# Mutational analysis of a nanobody against a DUF1127 domain-containing protein

The starting design is a 122-residue nanobody (VHH) that sits against a largely helical surface of a DUF1127 domain-containing protein from Rhodobacterales. All structures and changes in binding described here are computed, and none has been confirmed by measurement.

Target sequence: MAYSTLSAPSAGISARFAGFAAGLIRIWKLRRDYKATVTSLQAMSARDLADIGLSRCAIPGVAREHVYGK

Starting design: QVQLVESGGGSVQAGGSLRLSCAASGSISSMNTLGWYRQAPGKQRELVAAIINTDLALYADFVKGRFTISRDNAKNTVYLQMNSLKPEDTAVYYCKALKRVSPNSLETYNYWGQGTQVTVSS

Predicted starting complex, target first:
């Protein structure tokens, strides 16, 4: 058995750079989504928040759970 | 100026289902909150369900598991699927859309529909 395990060439610089840039874009999108969610919940009236059982102090936690998962 | 028109209300027996629709005259994709409210005779209006931004759905405790809010941005329509209806669900249901004055403002423009009657007989 000829075992010529050619190491797979590592991804080129452009592929690694593209992966890094995609990661930064995802982080920015998540931050934007979090801030938008907090602002939208804060714009609700106190009565509406009470109807869904949400206090204003819980808004950051709800927004974080929604956008980031935990 | 955005106009909201509800439809899909009516009479149904307990345990039945209805799907409410709220057609908007303008784009709902720019709205920060879309919601359904109800008001039974002699009671104050109460929030039933809301979509925050594009995909955070929140529900009043009394309707969780029975109702589902959704949106179709292409049709500029918000839906409320109501299943397992009870006589206590009898009310006028109103659609509401909320848009912030600017991205960082807590001031809002609020748009209301005219309401659609839902009647659940025992």
């Amino acid at each position: 058995m000829a075992y010529s395990t050619l190491s797979a060439p590592s991804a080129g610089i452009s592929a690694r750079f593209a992966g890094f840039a995609a990661g930064l874009i995802r982080i920015w999108k998540l931050r934007r989504d979090y801030k938008a969610t907090v602002t939208s919940l804060q714009a609700m009236s106190a009565r509406d928040l009470a109807d869904i059982g949400l206090s204003r102090c819980a808004i950051p936690g709800v927004a974080r759970e929604h956008v980031y998962g935990k | 100026q955005v106009q909201l028109v509800e439809s899909g209300g009516g009479s149904v027996q307990a345990g039945g289902s209805l799907r409410l629709s709220c057609a908007a005259s303008g784009s709902i994709s720019s709205m920060n909150t879309l919601g359904w409210y109800r008001q039974a005779p002699g009671k104050q209006r109460e929030l039933v369900a809301a979509i925050i931004n594009t995909d955070l759905a929140l529900y009043a405790d009394f309707v969780k598991g029975r109702f589902t809010i959704s949106r179709d941005n292409a049709k500029n329509t918000v839906y409320l699927q109501m299943n397992s209806l009870k006589p206590e669900d009898t009310a006028v249901y109103y659609c509401k859309a909320l848009k912030r004055v600017s991205p960082n403002s807590l001031e809002t423009y609020n748009y209301w529909g005219q309401g659609t009657q839902v009647t659940v007989s025992s």

Residues are numbered sequentially along each chain, not by an antibody scheme.

The nanobody's framework meets a charged stretch of the target. Binder Tyr37 hydrogen-bonds to target Asp48, binder Gln44 and the Arg45 backbone bond to target Arg47, and binder Leu47 lies against target Asp48, Asp51 and Ile52.

In CDR2, binder Ile52, Leu56 and Leu58 rest on target Leu41, His66 and Ile52, respectively, while binder Asn53 and Asp55 add hydrogen bonds. From CDR3, Arg100 and Leu106 reach the target helix between Thr39 and Ala43. Each trial is compared with the baseline, the best design up to that point.

## 1. Tyr109→Arg

When introduced into this binder, Tyr109→Arg has no appreciable effect on predicted binding. Neither the aromatic ring nor its positively charged replacement makes a lasting target contact from this CDR3 position. The starting design remains the baseline.

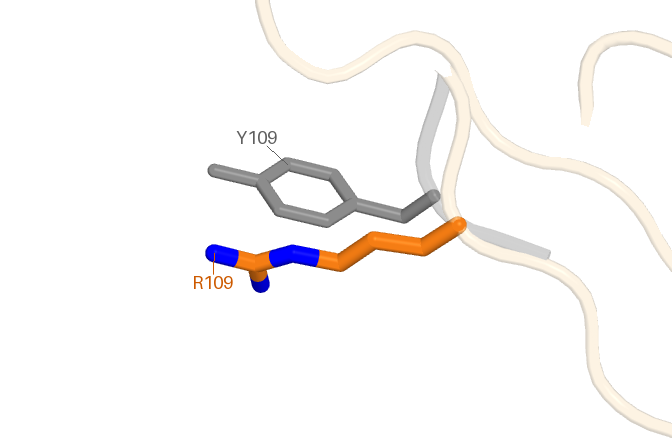
Close-up of Tyr109→Arg, with the old side chain in gray and the new in orange; target residues, blue in other close-ups, are too distant to appear. The close-ups each come from a single predicted structure, whose polar contacts are dashed; the description keeps to bonds found in a majority of the models.

## 2. Leu56→Val

In terms of predicted binding, Leu56→Val is a large step backward. Leucine at this CDR2 position lies against target His66, whereas the valine variant cannot be placed reliably on the target. Valine is shorter and branches at the β-carbon, next to the backbone, which may limit its reach or strain the loop. Leucine is kept.

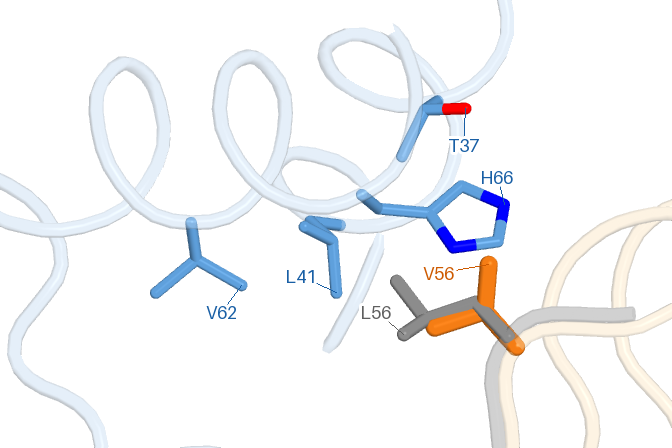
Leu56→Val with target Thr37, Leu41, Val62 and His66.

## 3. Val101→Ile

Val101→Ile is computed to be a neutral change. This CDR3 residue has no persistent contact with the target before or after mutation, so the extra carbon presumably finds nothing to cover. The baseline is unchanged.

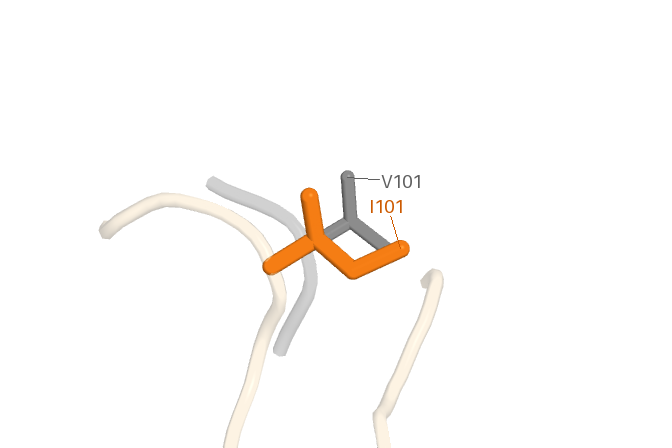
Val101→Ile, with no target residue near enough to draw.

## 4. Leu98→Ala

Introducing Leu98→Ala improves predicted binding. Neither residue touches the target consistently, so direct contacts do not explain the gain. A smaller side chain may let CDR3 settle more comfortably, although this is conjecture. Ala98 is carried forward in the new baseline.

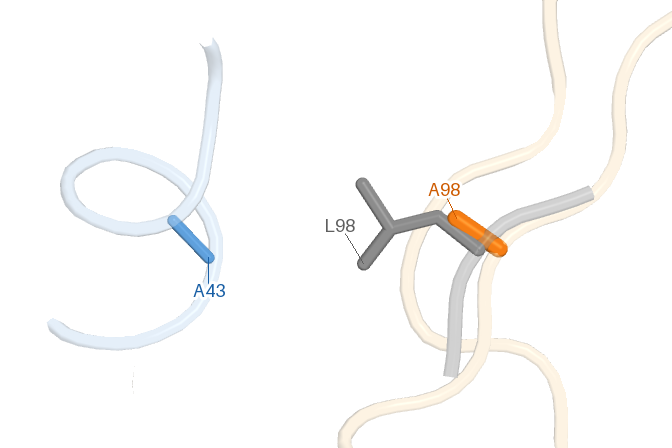
Leu98→Ala with target Ala43.

## 5. Leu56→Tyr

For modelled binding, Leu56→Tyr is neither a gain nor a loss. Tyrosine preserves the contact with target His66 and extends to target Thr37. The site appears to have room for an aromatic ring without rewarding the added surface, and leucine stays.

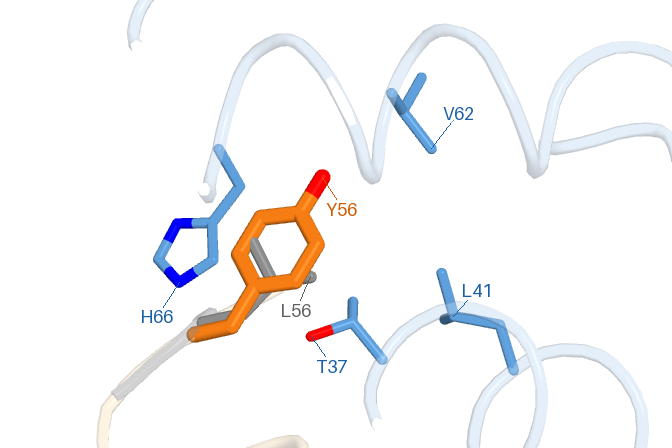
Leu56→Tyr with target Thr37, Leu41, Val62 and His66.

## 6. Arg100→Asn

The prediction for Arg100→Asn is a neutral change. In CDR3, arginine lies along target Thr39 and hydrogen-bonds to target Ser40; the shorter asparagine only grazes these residues and target Ala43. Binder Leu106 gains contact with Thr39, which may offset the loss. Arg100 is retained.

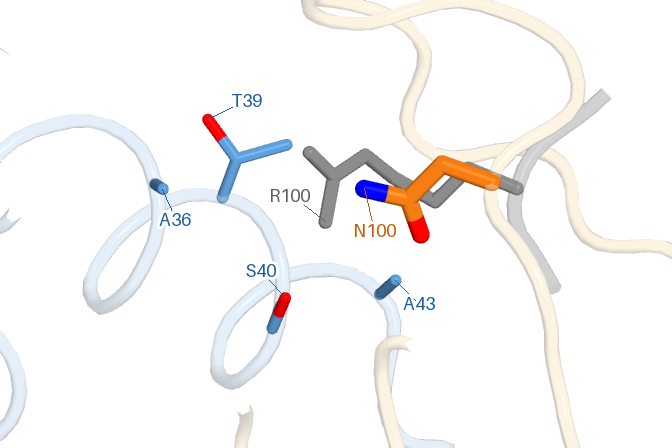
Arg100→Asn with target Ala36, Thr39, Ser40 and Ala43.

## 7. Leu106→Thr

Placed in CDR3, Leu106→Thr leaves predicted binding about the same. The smaller, more polar threonine rests against target Gln42 and Ala43 as leucine does, suggesting that this patch does not require a large hydrophobic partner. The mutation is not adopted.

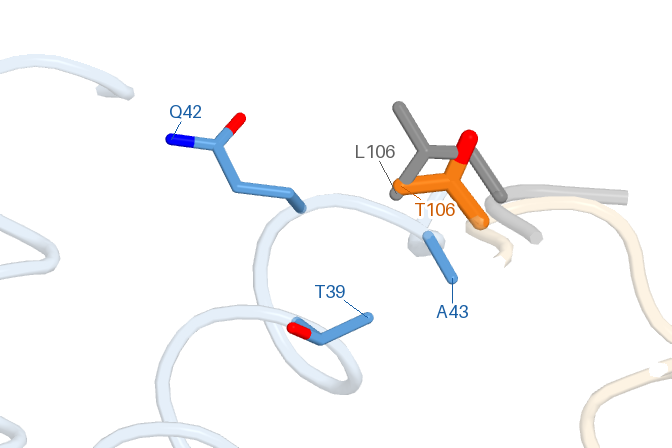
Leu106→Thr with target Thr39, Gln42 and Ala43.

## 8. Ile52→Thr

In terms of computed binding, Ile52→Thr in the binder's CDR2 is an improvement over the baseline. Isoleucine contacts target Leu41, and threonine touches target Ser40 as well. CDR1 also joins in: binder Asn32 forms side-chain and backbone hydrogen bonds to Ser40, and binder Thr33 settles against the same serine.

In exchange, hydrogen bonds are lost from binder Asn53, Asp55 and Arg100 to the target's Ala36 backbone, His66 and Ser40, respectively. Threonine keeps the branched shape of isoleucine but is smaller and bears a hydroxyl, which plausibly suits the polar serine and lets CDR1 approach. Thr52 joins Ala98 in the baseline.

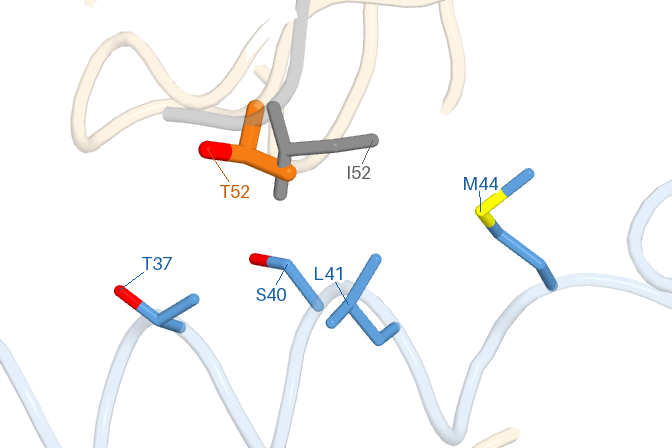
Ile52→Thr with target Thr37, Ser40, Leu41 and Met44.

## 9. Leu56→Ser

Leu56→Ser is a predicted setback. In the current baseline, leucine touches target Leu41 and His66 and makes a backbone hydrogen bond to His66. Serine maintains the His66 interactions but no longer reaches Leu41, and the side-chain bond from binder Asn32 to target Ser40 disappears. A small polar group probably covers this partly nonpolar site too poorly. Leucine remains.

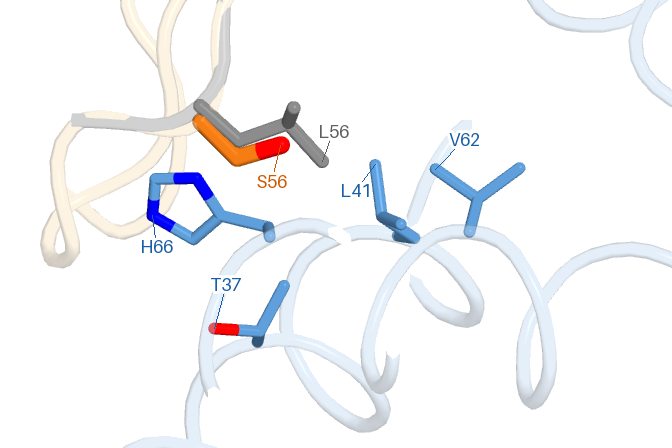
Leu56→Ser with target Thr37, Leu41, Val62 and His66.

## 10. Leu56→Ile

When introduced into the baseline, Leu56→Ile severely impairs predicted binding and is discarded. Isoleucine touches target Thr37 and His66 but gives up leucine's contact with target Leu41 and its backbone bond to His66. Binder Thr54 shifts from target Asp33 to Ala36, and binder Asn32 loses its side-chain bond to target Ser40.

Leucine and isoleucine are isomers, so shape is the likely cause. Together with the valine result, this suggests that β-branching fits poorly here.

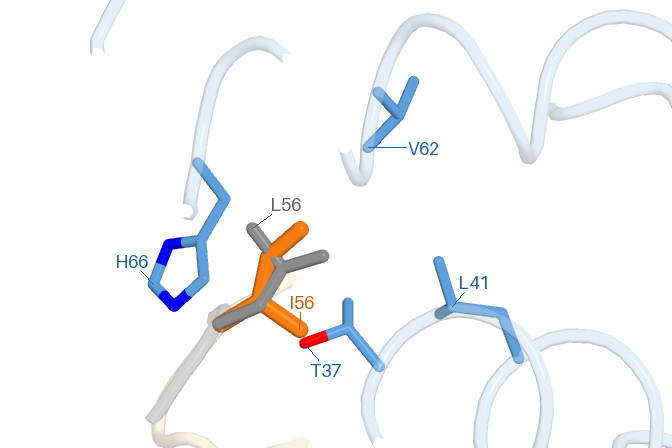
Leu56→Ile with target Thr37, Leu41, Val62 and His66.

## 11. Leu106→Pro

In expected binding, Leu106→Pro is level with the baseline. Proline loses leucine's contacts with target Gln42 and Ala43, while binder Thr54 gains one with target Ala36. The leucine contacts therefore seem to contribute little, or to be easily compensated. The baseline stands.

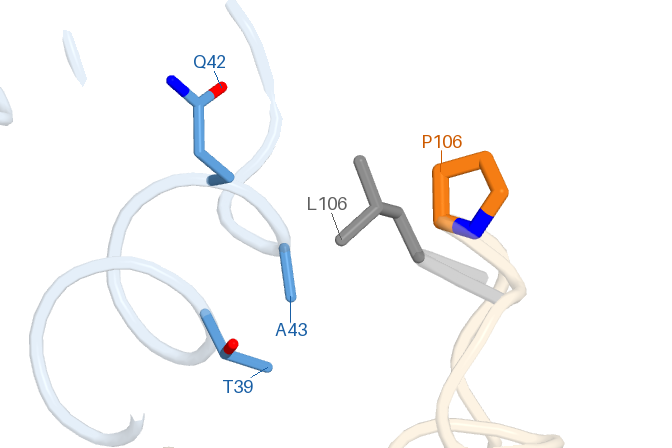
Leu106→Pro with target Thr39, Gln42 and Ala43.

## 12. Tyr109→Arg

Tyr109→Arg, now made alongside Thr52 and Ala98, is again predicted to be neutral. Both side chains still lack a stable target contact, so the adjusted interface does not appear to draw this position in. Tyrosine is kept.

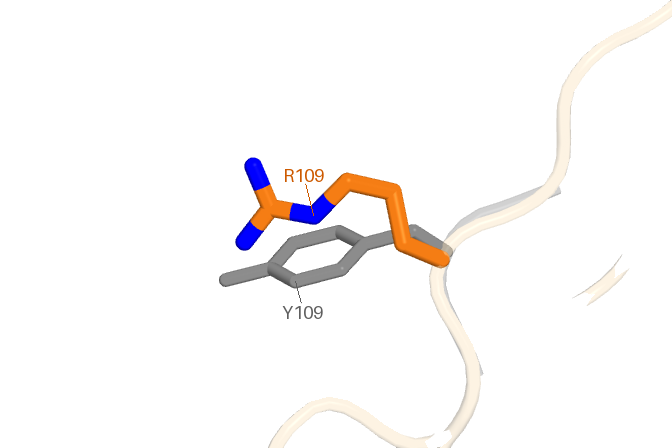
Tyr109→Arg, with no target residue close enough to show.

## 13. Leu106→His

Introducing Leu106→His has little effect on modelled binding. The imidazole only brushes target Gln42 and Ala43, where leucine sits more snugly. As with threonine and proline, the position seems indifferent to side-chain chemistry, and the baseline is unchanged.

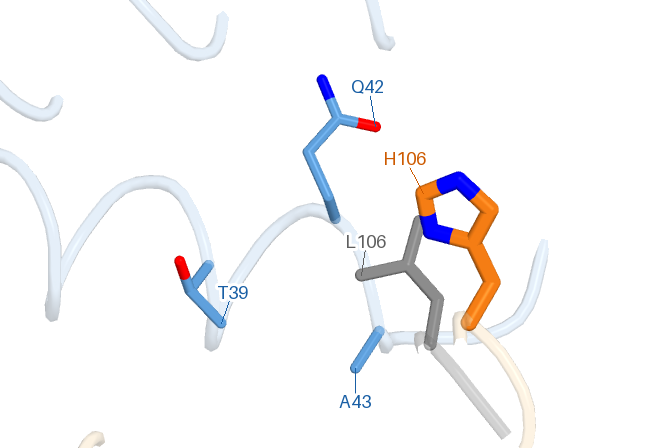
Leu106→His with target Thr39, Gln42 and Ala43.

## 14. Thr108→Tyr

In terms of predicted binding, Thr108→Tyr is a step backward. This CDR3 threonine scarcely reaches target Ala43, whereas tyrosine lies against it and hydrogen-bonds to the backbone of target Thr39.

Elsewhere, binder Asn32 loses its side-chain bond to target Ser40, binder Thr33 leaves target Met44, and the salt bridge from binder Lys96 to target Asp48 breaks. The bulky ring may make its own contacts by displacing the surrounding interface. Threonine stays.

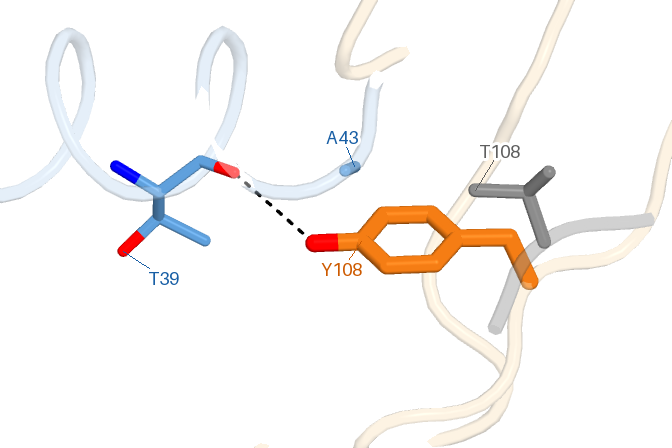
Thr108→Tyr with target Thr39 and Ala43.

## 15. Leu56→His

The computed result for Leu56→His is a setback. Histidine contacts target Thr37, Val62 and His66 but lacks leucine's contact with target Leu41 and its backbone bond to His66. Binder Thr54 picks up target Ala36, and binder Asn32 again loses its side-chain bond to target Ser40. The polar imidazole may offer less suitable nonpolar surface than leucine or the larger tyrosine ring. Leucine is retained.

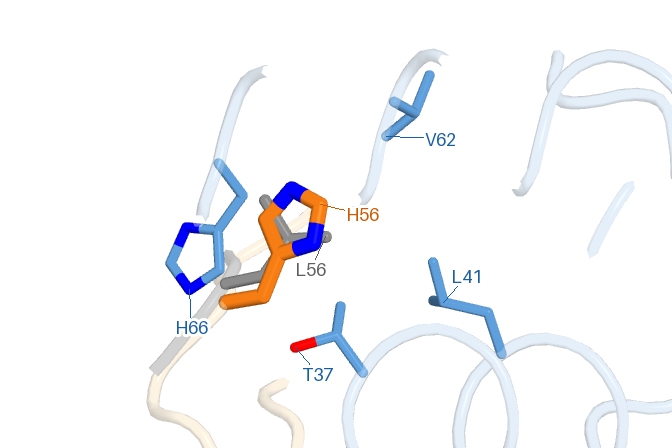
Leu56→His with target Thr37, Leu41, Val62 and His66.

## 16. Asp55→Gly

Placed in CDR2, Asp55→Gly makes no clear difference to predicted binding. Aspartate has had only marginal contact with target His66 since the Ile52→Thr mutation, and glycine is similar. Removing the carboxylate thus appears to cost little, but the mutation is not carried forward.

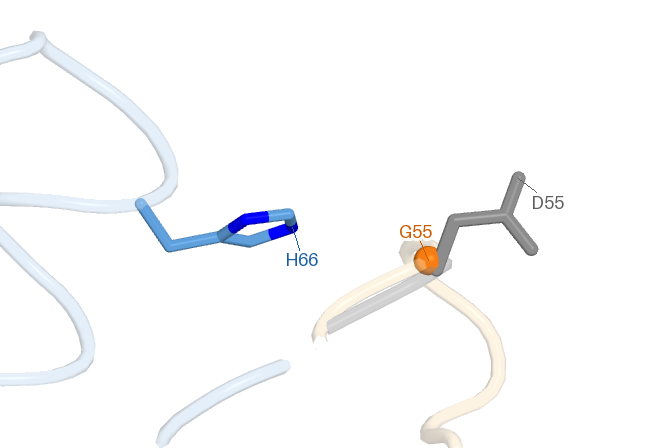
Asp55→Gly with target His66.

## 17. Lys96→Asn

For computed binding, Lys96→Asn is neither a gain nor a loss. Lysine at the base of CDR3 forms a salt bridge with target Asp48, while asparagine makes no sustained target contact. The charge pair may barely repay the cost of shedding water, and its loss alone is unlikely to explain trial 14. Lys96 stays.

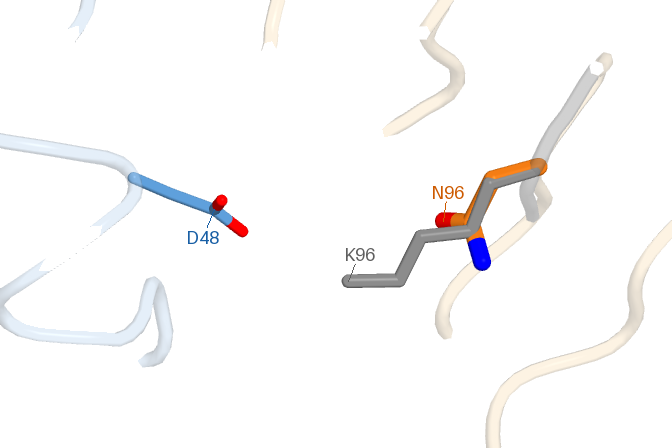
Lys96→Asn with target Asp48.

## Final design

The best design carries Ile52→Thr/Leu98→Ala. It is predicted to bind far better than the starting design, and its interface is modelled with confidence.

Final sequence: QVQLVESGGGSVQAGGSLRLSCAASGSISSMNTLGWYRQAPGKQRELVAAITNTDLALYADFVKGRFTISRDNAKNTVYLQMNSLKPEDTAVYYCKAAKRVSPNSLETYNYWGQGTQVTVSS

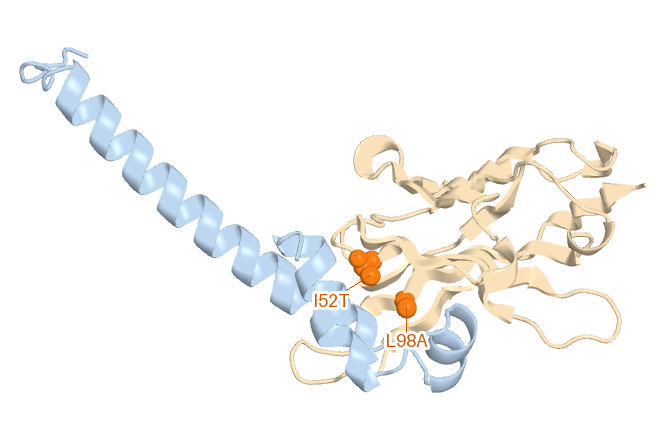
The final complex, with the target in pale blue, the binder in pale orange and the Ile52→Thr/Leu98→Ala side chains as orange spheres.

## What the predictions favor

The modelled interface rests on binder framework residues Tyr37, Gln44, Arg45 and Leu47, set against the target's Arg47–Ile52 stretch, and on CDR1 and CDR2 around target Ser40, Leu41 and His66. The framework contacts persist from start to finish, although no trial tests them.

The predictions favor a small polar threonine over isoleucine at binder position 52, with binder Asn32 and Thr33 engaging target Ser40, and alanine over leucine at position 98. At position 56 they favor leucine, which spans target Leu41 and His66; tyrosine is tolerated on the earlier baseline where it is tried. Binder positions 55, 96, 100, 101, 106 and 109 accept the tested replacements without benefit.

The predictions disfavor serine or histidine at binder position 56, a bulky tyrosine at position 108 and, most strongly, β-branched valine or isoleucine at position 56.